The target is a PD(D/E)XK endonuclease domain-containing protein from Candidatus Nitrosopelagicus sp., and the sequence used may cover just one domain. The binding site consists mainly of β-strands and their adjoining loops, and the binder is a 116-residue nanobody (VHH).

Target sequence: MSEKENSKQITGNAGLFYASYQLAKRGWNVLPTSRNSKGPDLFIYSQDGKKMYKIQVKALSKHNHINPGKMDSWLMNDIIIICTNVYSNPEIYIGKPKQFTVNKHGWIQKDSYTKFKDNWKIIK

Starting nanobody: QVQLQESGGGLVQAGGSLRLSCVASGRTISDDTSVWFRQAPGKERKFVAAIYETSTNYAESVKGRFTISRDNAKNTVHLQMNSLKPEDTAVYYCHSLDPKTSDQYWGKGTQVTVSS

Predicted starting complex, target first:
Amino acid sequence: MSEKENSKQITGNAGLFYASYQLAKRGWNVLPTSRNSKGPDLFIYSQDGKKMYKIQVKALSKHNHINPGKMDSWLMNDIIIICTNVYSNPEIYIGKPKQFTVNKHGWIQKDSYTKFKDNWKIIK
Amino acid sequence: QVQLQESGGGLVQAGGSLRLSCVASGRTISDDTSVWFRQAPGKERKFVAAIYETSTNYAESVKGRFTISRDNAKNTVHLQMNSLKPEDTAVYYCHSLDPKTSDQYWGKGTQVTVSS
């Protein structure tokens, strides 16, 4: 199946599952949500319950700009994970919601988040 | 005042069953993430099971034996514990998280003791 033939929902699910796998192998308990546009896609818990993160996952078939959607929903999260190239060799970019620069048109430009590649150190 | 109150703990022989309940007052927890943790004597607290809406997750050590569920009409979260083992002996804590505010609530715990 080509990347152009996949629906938005399939792309979103691919990224969500890839991010969940990456979190689980790093020792996090992962609780996916059936969230619509208002809340996190994942809750993660450390084994001792001392750390919890609310995570939104943005999935893309290619490395492109990101639409954060509604800002109150975006800002409710502790962590944003961007997962690009979900149908080939996925790449992960990790930041806090306020670390992303949203331009006047409401987009996060593709070159502005490259510095967050594999930034797993903020999920501890 | 928000309170979580666990009940249903006690002494049971290995292989037996217990059903824990966590009743919330002061807020409706139907939209919260609810989690059970346990702490054995001299050990760190450990994750057991979580529920949010219909999504669940379990520690590997309890999969197939424990079931988390929620009764929203009674504002209660349950942990059904079957095929209990002595290593399940611990104080079990109910935890609830408000996803909008990140406020966390903890119960005082209920003791579960599994004799061999």
């Amino acid at each position: 199946m080509s990347e152009k033939e996949n629906s938005k929902q399939i792309t979103g699910n691919a990224g969500l599952f890839y991010a969940s796998y990456q979190l689980a192998k790093r020792g996090w308990n992962v609780l996916p949500t059936s969230r619509n546009s208002k809340g996190p896609d994942l809750f993660i818990y450390s084994q001792d319950g001392k750390k919890m993160y609310k995570i939104q996952v943005k999935a893309l078939s290619k490395h492109n700009h990101i639409n954060p959607g509604k800002m109150d929903s975006w800002l409710m999260n502790d962590i944003i994970i961007i997962c690009t190239n979900v149908y080939s060799n996925p790449e992960i970019y990790i930041g806090k919601p306020k670390q992303f620069t949203v331009n006047k048109h409401g987009w996060i430009q593709k070159d502005s988040y490259t510095k967050f590649k594999d930034n797993w150190k903020i999920i501890k | 005042q928000v309170q979580l109150q666990e009940s249903g703990g006690g002494l049971v022989q290995a292989g037996g069953s217990l059903r824990l309940s966590c009743v919330a007052s002061g807020r409706t927890i139907s939209d919260d993430t609810s989690v059970w943790f346990r702490q054995a004597p001299g050990k760190e607290r450990k994750f057991v099971a979580a529920i949010y809406e219909t999504s669940t997750n379990y520690a590997e050590s309890v999969k197939g034996r424990f079931t988390i569920s929620r009764d929203n009409a009674k504002n209660t979260v349950h942990l059904q514990m079957n095929s209990l083992k002595p290593e399940d002996t611990a104080v079990y804590y109910c935890h609830s998280l408000d996803p909008k505010t990140s406020d966390q609530y903890w119960g005082k715990g209920t003791q579960v003791t599994v004799s061999s």

On the target, the strands present Leu31, Phe43, Tyr45, Met52 and Lys54, flanked by loops carrying Ser34 and Gln47 to Gly49. Residues are numbered sequentially along each chain, not by an antibody scheme. All structures and binding outcomes here come from computation, not measurement. Each mutant is compared with the parent sequence, meaning the best design up to that point.

## Mutant I51L

The predicted call on I51L is no difference. Ile51, in the binder's CDR2, only grazes target Leu31, and leucine does the same. Exchanging one hydrophobic isomer for another changes little at such a marginal contact, and Ile51 stays.

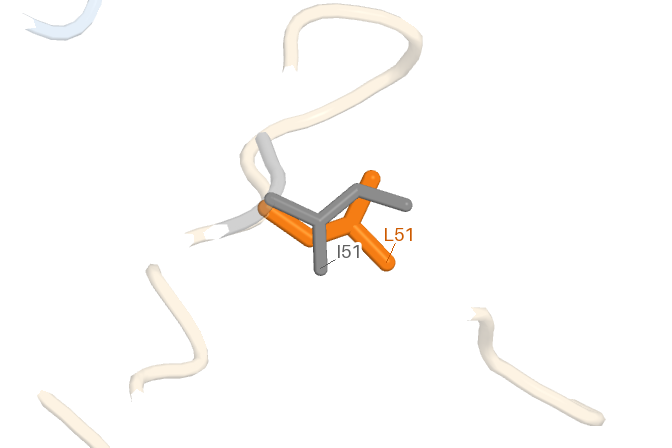
I51L is shown with the old side chain in gray and the new one in orange; target residues, blue in these close-ups, are too distant to appear here. In every panel, a dashed line is a polar contact in that particular model; only those that persist from model to model count as bonds in the text.

## Mutant S55T

With S55T, the mutant is expected to match the parent sequence as a binder. Ser55 in CDR2 hydrogen-bonds to the backbone of target Pro32. Threonine preserves that bond and, with its extra methyl group, also rests against the proline. The added contact brings no evident gain, so serine is retained.

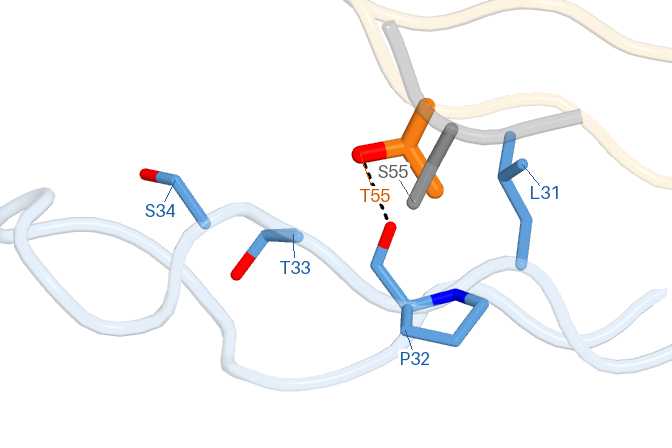
S55T is shown with target Leu31, Pro32, Thr33 and Ser34.

## Mutant N57L

The N57L form of the binder is predicted to grip the target more tightly. Asn57 in CDR2 makes a hydrogen bond to the backbone of target Val30. Leucine gives this up and lies against target Asn29, Val30 and Leu31. Covering this partly nonpolar stretch of strand is probably worth more than the hydrogen bond, for which water can compete. N57L enters the parent sequence.

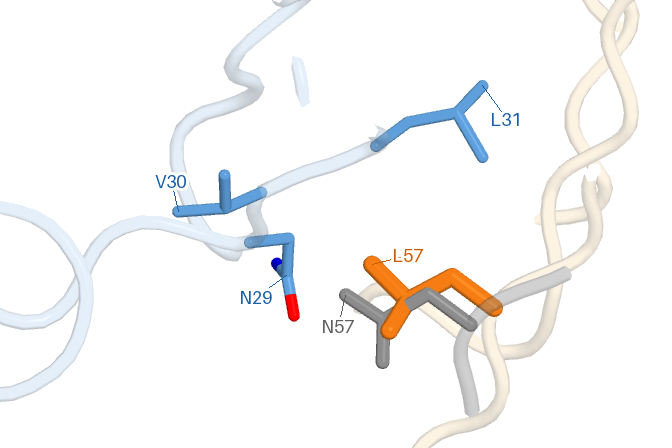
N57L is shown with target Asn29, Val30 and Leu31.

## Mutant L97F

L97F leaves predicted binding flat against the parent sequence. Leu97 in CDR3 sits against the hydrophobic target residues Phe43 and Met52. Phenylalanine keeps both partners and extends to target Lys54. There appears to be room for a ring but no reward for it, and Leu97 stays.

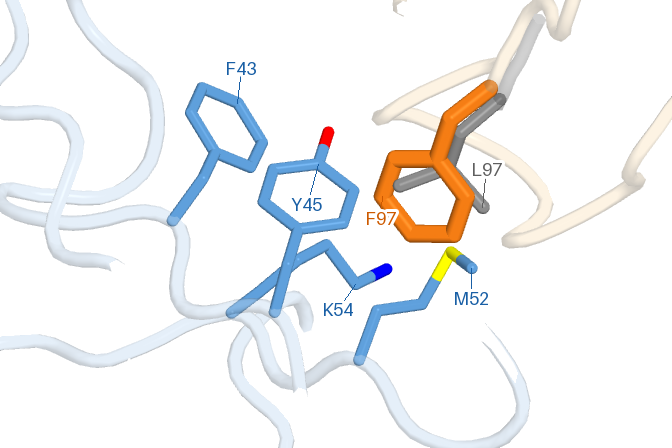
L97F is shown with target Phe43, Tyr45, Met52 and Lys54.

## Mutant T33V

After T33V, modelled binding of the target improves greatly. The binder's Thr33, in CDR1, contacts target Tyr45, whereas valine contacts both Tyr45 and Phe43. The two side chains have nearly the same shape, with a methyl group in valine replacing the hydroxyl. The gain therefore probably comes from offering the aromatic rings a wholly nonpolar surface. T33V joins N57L in the parent sequence.

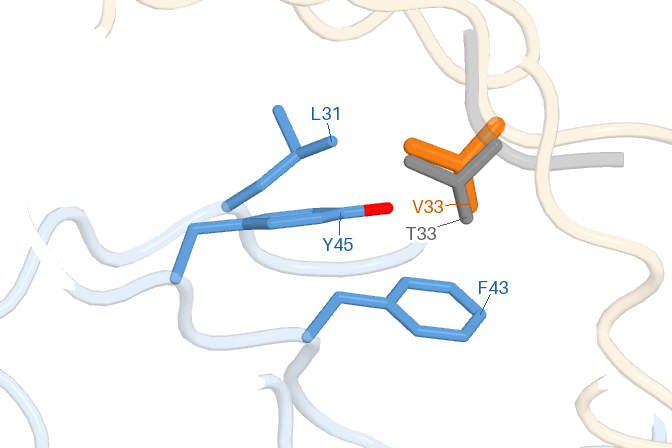
T33V is shown with target Leu31, Phe43 and Tyr45.

## Mutant E53V

For E53V, the prediction is no difference in binding. Glu53 in CDR2 hydrogen-bonds to target Ser34, while valine makes no lasting contact with the target. The bond to this loop seems dispensable, perhaps because water satisfies both polar groups about as well. With nothing gained, the substitution is set aside.

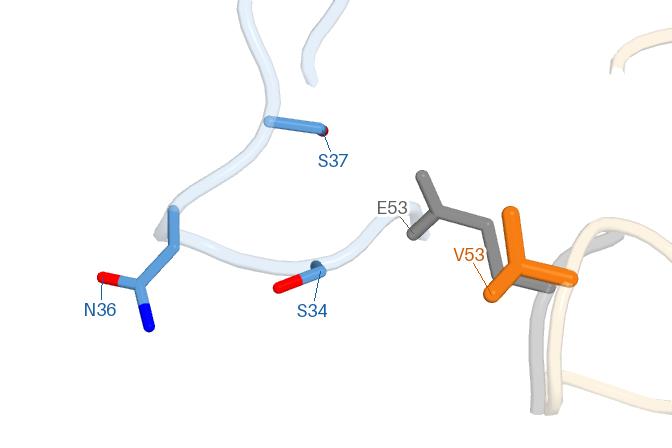
E53V is shown with target Ser34, Asn36 and Ser37.

## Mutant Y52F

If Y52F goes ahead, the mutant is expected to bind about as well as the parent sequence. Tyr52 in CDR2 lays its ring against target Leu31, Thr33 and Phe43, and phenylalanine reaches the same residues. The tyrosine hydroxyl appears to contribute little. Tyr52 remains in place.

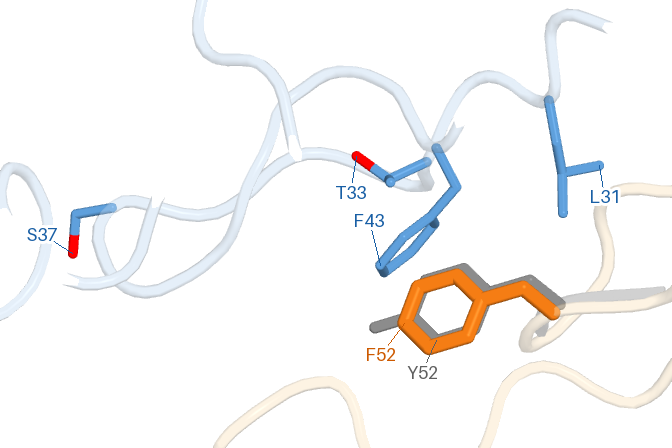
Y52F is shown with target Leu31, Thr33, Ser37 and Phe43.

## Mutant L97D

The L97D form is predicted to hold the target far less tightly. Where the binder's leucine meets target Phe43 and Met52, aspartate meets only Met52. It also brings a negative charge to a hydrophobic patch, and the cost of stripping water from a carboxylate there is a likely cause. The substitution is rejected.

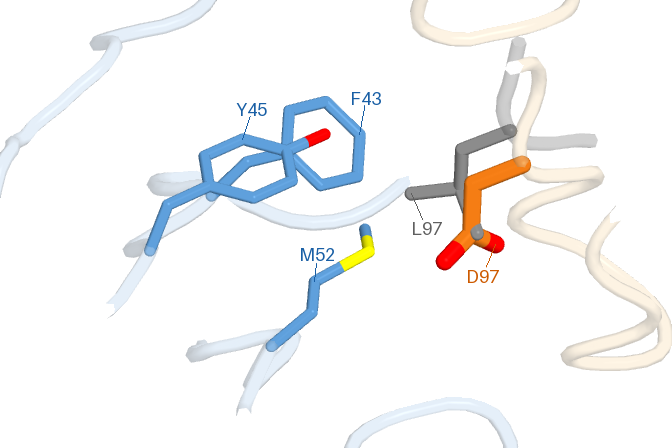
L97D is shown with target Phe43, Tyr45 and Met52.

## Mutant Y52H

With Y52H on the binder, computed binding is level with the parent sequence. Histidine keeps the tyrosine's contact with target Phe43 but loses those with Leu31 and Thr33. A smaller, more polar ring is tolerated, which suggests that the lost contacts are not essential. Tyrosine is kept.

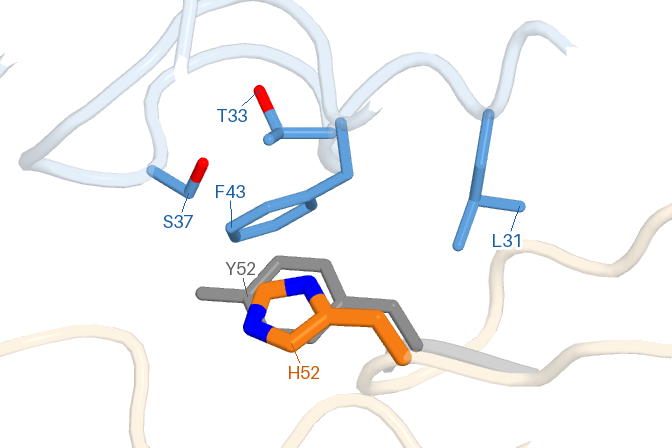
Y52H is shown with target Leu31, Thr33, Ser37 and Phe43.

## Mutant L57K

Predicted binding deteriorates after L57K. In the current parent sequence, Leu57 lies against target Asn29 and Val30, but lysine holds on to Asn29 alone. A new contact between the binder's framework Phe47 and target Tyr45 does not make up the difference. A flexible, charged side chain probably covers this strand less well than leucine, which stays.

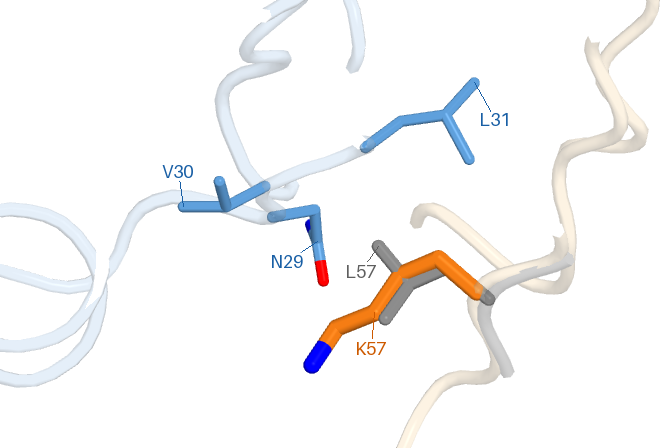
L57K is shown with target Asn29, Val30 and Leu31.

## Mutant L57M

The predicted call on L57M is worse binding. The binder's methionine merely brushes target Asn29, Val30 and Leu31, whereas leucine sits firmly against the first two. Since methionine is also nonpolar, hydrophobicity alone seems insufficient here, and leucine's compact, branched shape probably matters. Leu57 is again retained.

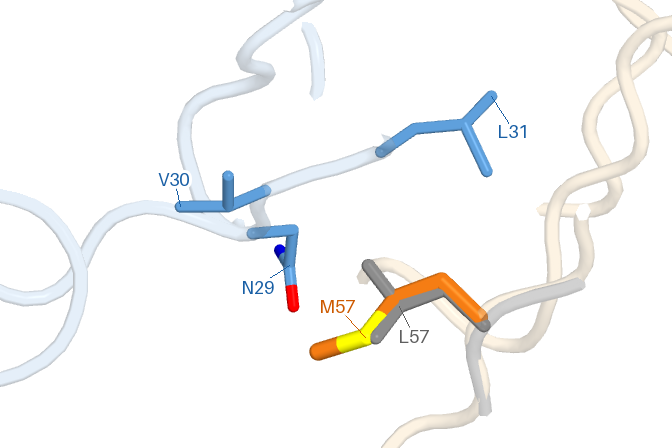
L57M is shown with target Asn29, Val30 and Leu31.

## Mutant E53D

The E53D mutant is expected to equal the parent sequence as a binder. Aspartate keeps the charge of the binder's Glu53 but is a carbon shorter, and the hydrogen bond to target Ser34 fades to a faint contact. As with valine, losing the bond has no apparent cost. Glu53 stays.

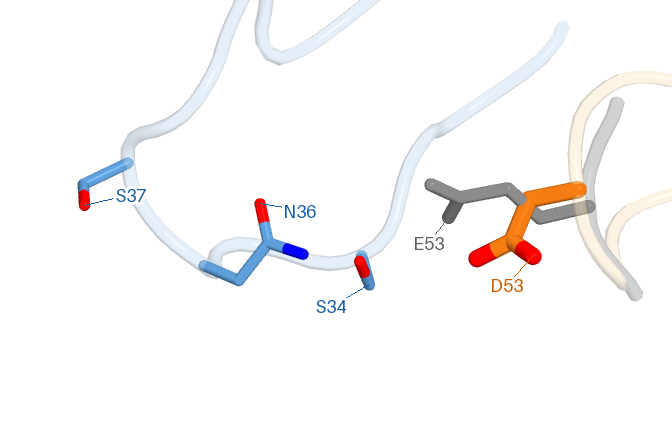
E53D is shown with target Ser34, Asn36 and Ser37.

## Mutant P99S

In the model, the P99S form grips the target about as tightly as the parent sequence. Pro99 in CDR3 contacts target Phe43 and hydrogen-bonds through its backbone to target Lys54. Serine does both, and the binder's Lys100 gains a backbone hydrogen bond to Lys54. These interactions do not seem to need proline's rigid ring, but the substitution offers no advantage and is not adopted.

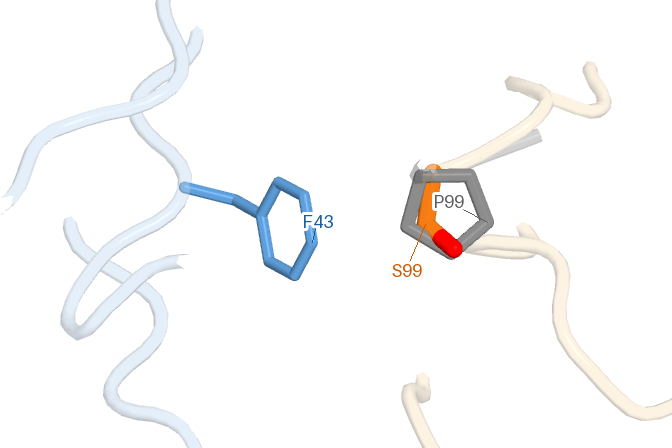
P99S is shown with target Phe43.

## Mutant L97N

L97N brings predicted binding down relative to the parent sequence. Like aspartate, asparagine at this binder position keeps target Met52 and loses Phe43. It is polar but uncharged, and its penalty is smaller. This fits the idea that the patch disfavors polar groups, and a carboxylate more than an amide. Leu97 is kept.

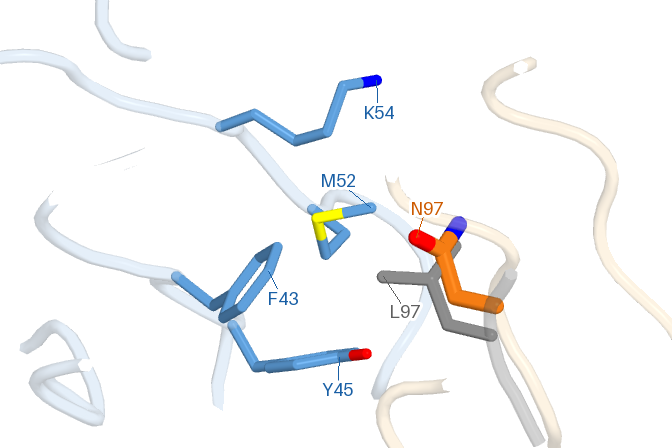
L97N is shown with target Phe43, Tyr45, Met52 and Lys54.

## Mutant T54V

After T54V, computed binding remains comparable. Neither threonine nor valine at this CDR2 position stays in contact with the target. The chemical change is the same as in T33V, but here the new methyl group has no target surface to cover, which probably explains the lack of effect. Thr54 stays.

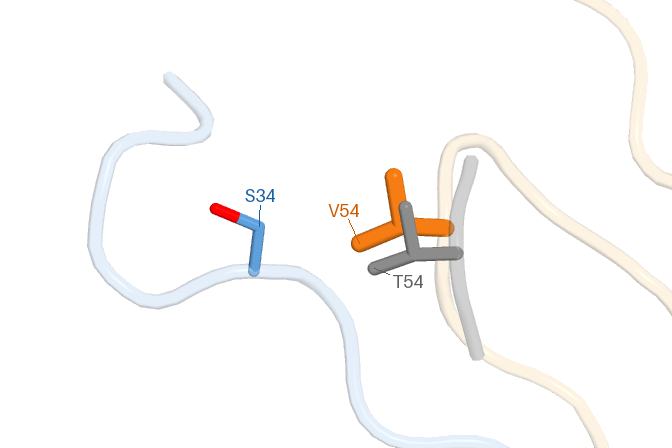
T54V is shown with target Ser34.

## Mutant Y52W

For Y52W, the predicted call is much worse binding. The binder's tryptophan contacts target Leu31, Thr33 and Phe43 just as tyrosine does, so the contacts do not explain the drop. Given that phenylalanine and histidine are tolerated, the double ring may be too bulky to sit comfortably. The substitution is rejected.

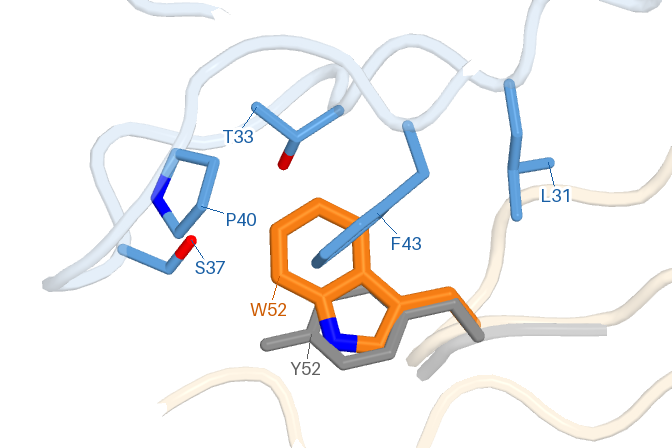
Y52W is shown with target Leu31, Thr33, Ser37, Pro40 and Phe43.

## Mutant A50F

If A50F goes ahead, the parent sequence is expected to remain the better binder. Ala50 in CDR2 only skims target Leu31. Phenylalanine makes full contact with it, but the surrounding interface shifts. The binder's Tyr52 loses target Leu31, Leu57 loses target Asn29, and Phe47 no longer nestles against target Gln47.

Meanwhile, the binder's Glu53 gains contact and a hydrogen bond with target Ser37, and Ser55 bonds to the backbone of target Ser34. The large ring seems to displace its neighbors, trading useful packing for less valuable polar contacts. Ala50 stays.

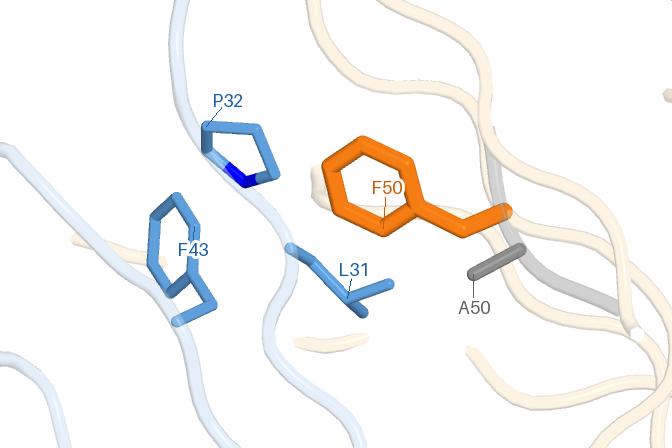
A50F is shown with target Leu31, Pro32 and Phe43.

## Mutant V35T

The V35T form is predicted to grip the target less tightly. Val35 in CDR1 rests against target Tyr45, and threonine keeps that contact while adding a hydrogen bond. Elsewhere, the binder's Ala50 picks up target Tyr45 and Leu57 picks up Leu31. However, its Tyr52, His95 and Leu97 lose their packing against target Leu31, Tyr45 and Phe43, respectively.

This substitution reverses the chemistry of T33V, and it likewise suggests that a hydroxyl suits the aromatic patch poorly, even when it finds a bonding partner. Valine is retained.

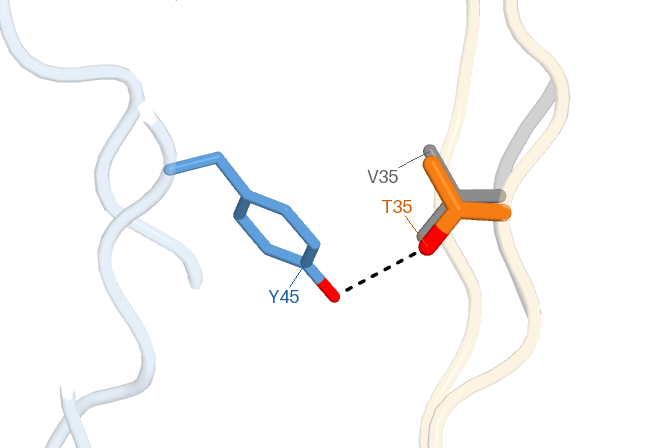
V35T is shown with target Tyr45.

## Mutant L97A

With L97A, predicted binding is flat against the parent sequence. Alanine keeps target Met52 and loses Phe43, while the backbone hydrogen bond to target Lys54 passes from the binder's Pro99 to Lys100. Aspartate and asparagine lose the same Phe43 contact, so that loss alone cannot account for their penalties. Their polarity is the likelier cause. The substitution is not carried forward.

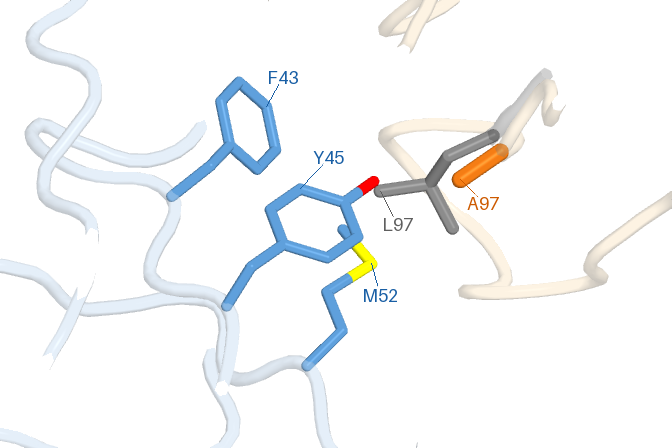
L97A is shown with target Phe43, Tyr45 and Met52.

## What the target favors

The best design overall carries N57L and T33V. It is predicted to bind far better than the starting nanobody, with moderate confidence in the modelled interface.

Final nanobody: QVQLQESGGGLVQAGGSLRLSCVASGRTISDDVSVWFRQAPGKERKFVAAIYETSTLYAESVKGRFTISRDNAKNTVHLQMNSLKPEDTAVYYCHSLDPKTSDQYWGKGTQVTVSS

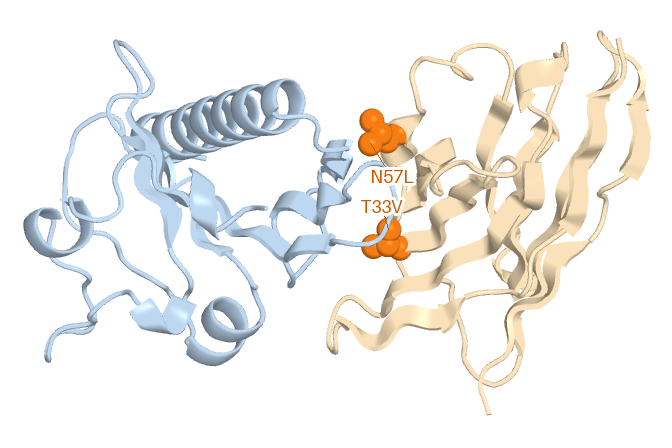
The final complex is shown with the target in pale blue, the binder in pale orange and the substituted side chains at positions 33 and 57 as orange spheres.

The predictions favor nonpolar side chains over the target's Phe43, Tyr45 and Met52. On the binder, valine is preferred to threonine at both 33 and 35, while position 97 accepts alanine, leucine or phenylalanine. Along the target's Asn29 to Leu31 strand, binder position 57 does best with leucine, ahead of asparagine, lysine and methionine. Position 52 suits a single aromatic ring, and position 50 favors alanine over phenylalanine. The substitutions tried at 51, 53, 54, 55 and 99 make little difference.

The binder's framework residues Phe37, Arg45 and Phe47 also meet the target's Gln47 to Gly49 loop, and its Glu44 lies near the like-charged target Asp48. In CDR3, His95 hydrogen-bonds to target Tyr45 and Ser102 to target Lys54. None of these positions is varied, so their importance is untested.

The features to avoid, according to the predictions, are polar or charged groups against the hydrophobic patch and oversized rings at binder positions 50 and 52. An extra hydrogen bond is no assurance of better predicted binding, and the gains here come from replacing polar side chains with nonpolar ones of similar size where they meet the target's strands.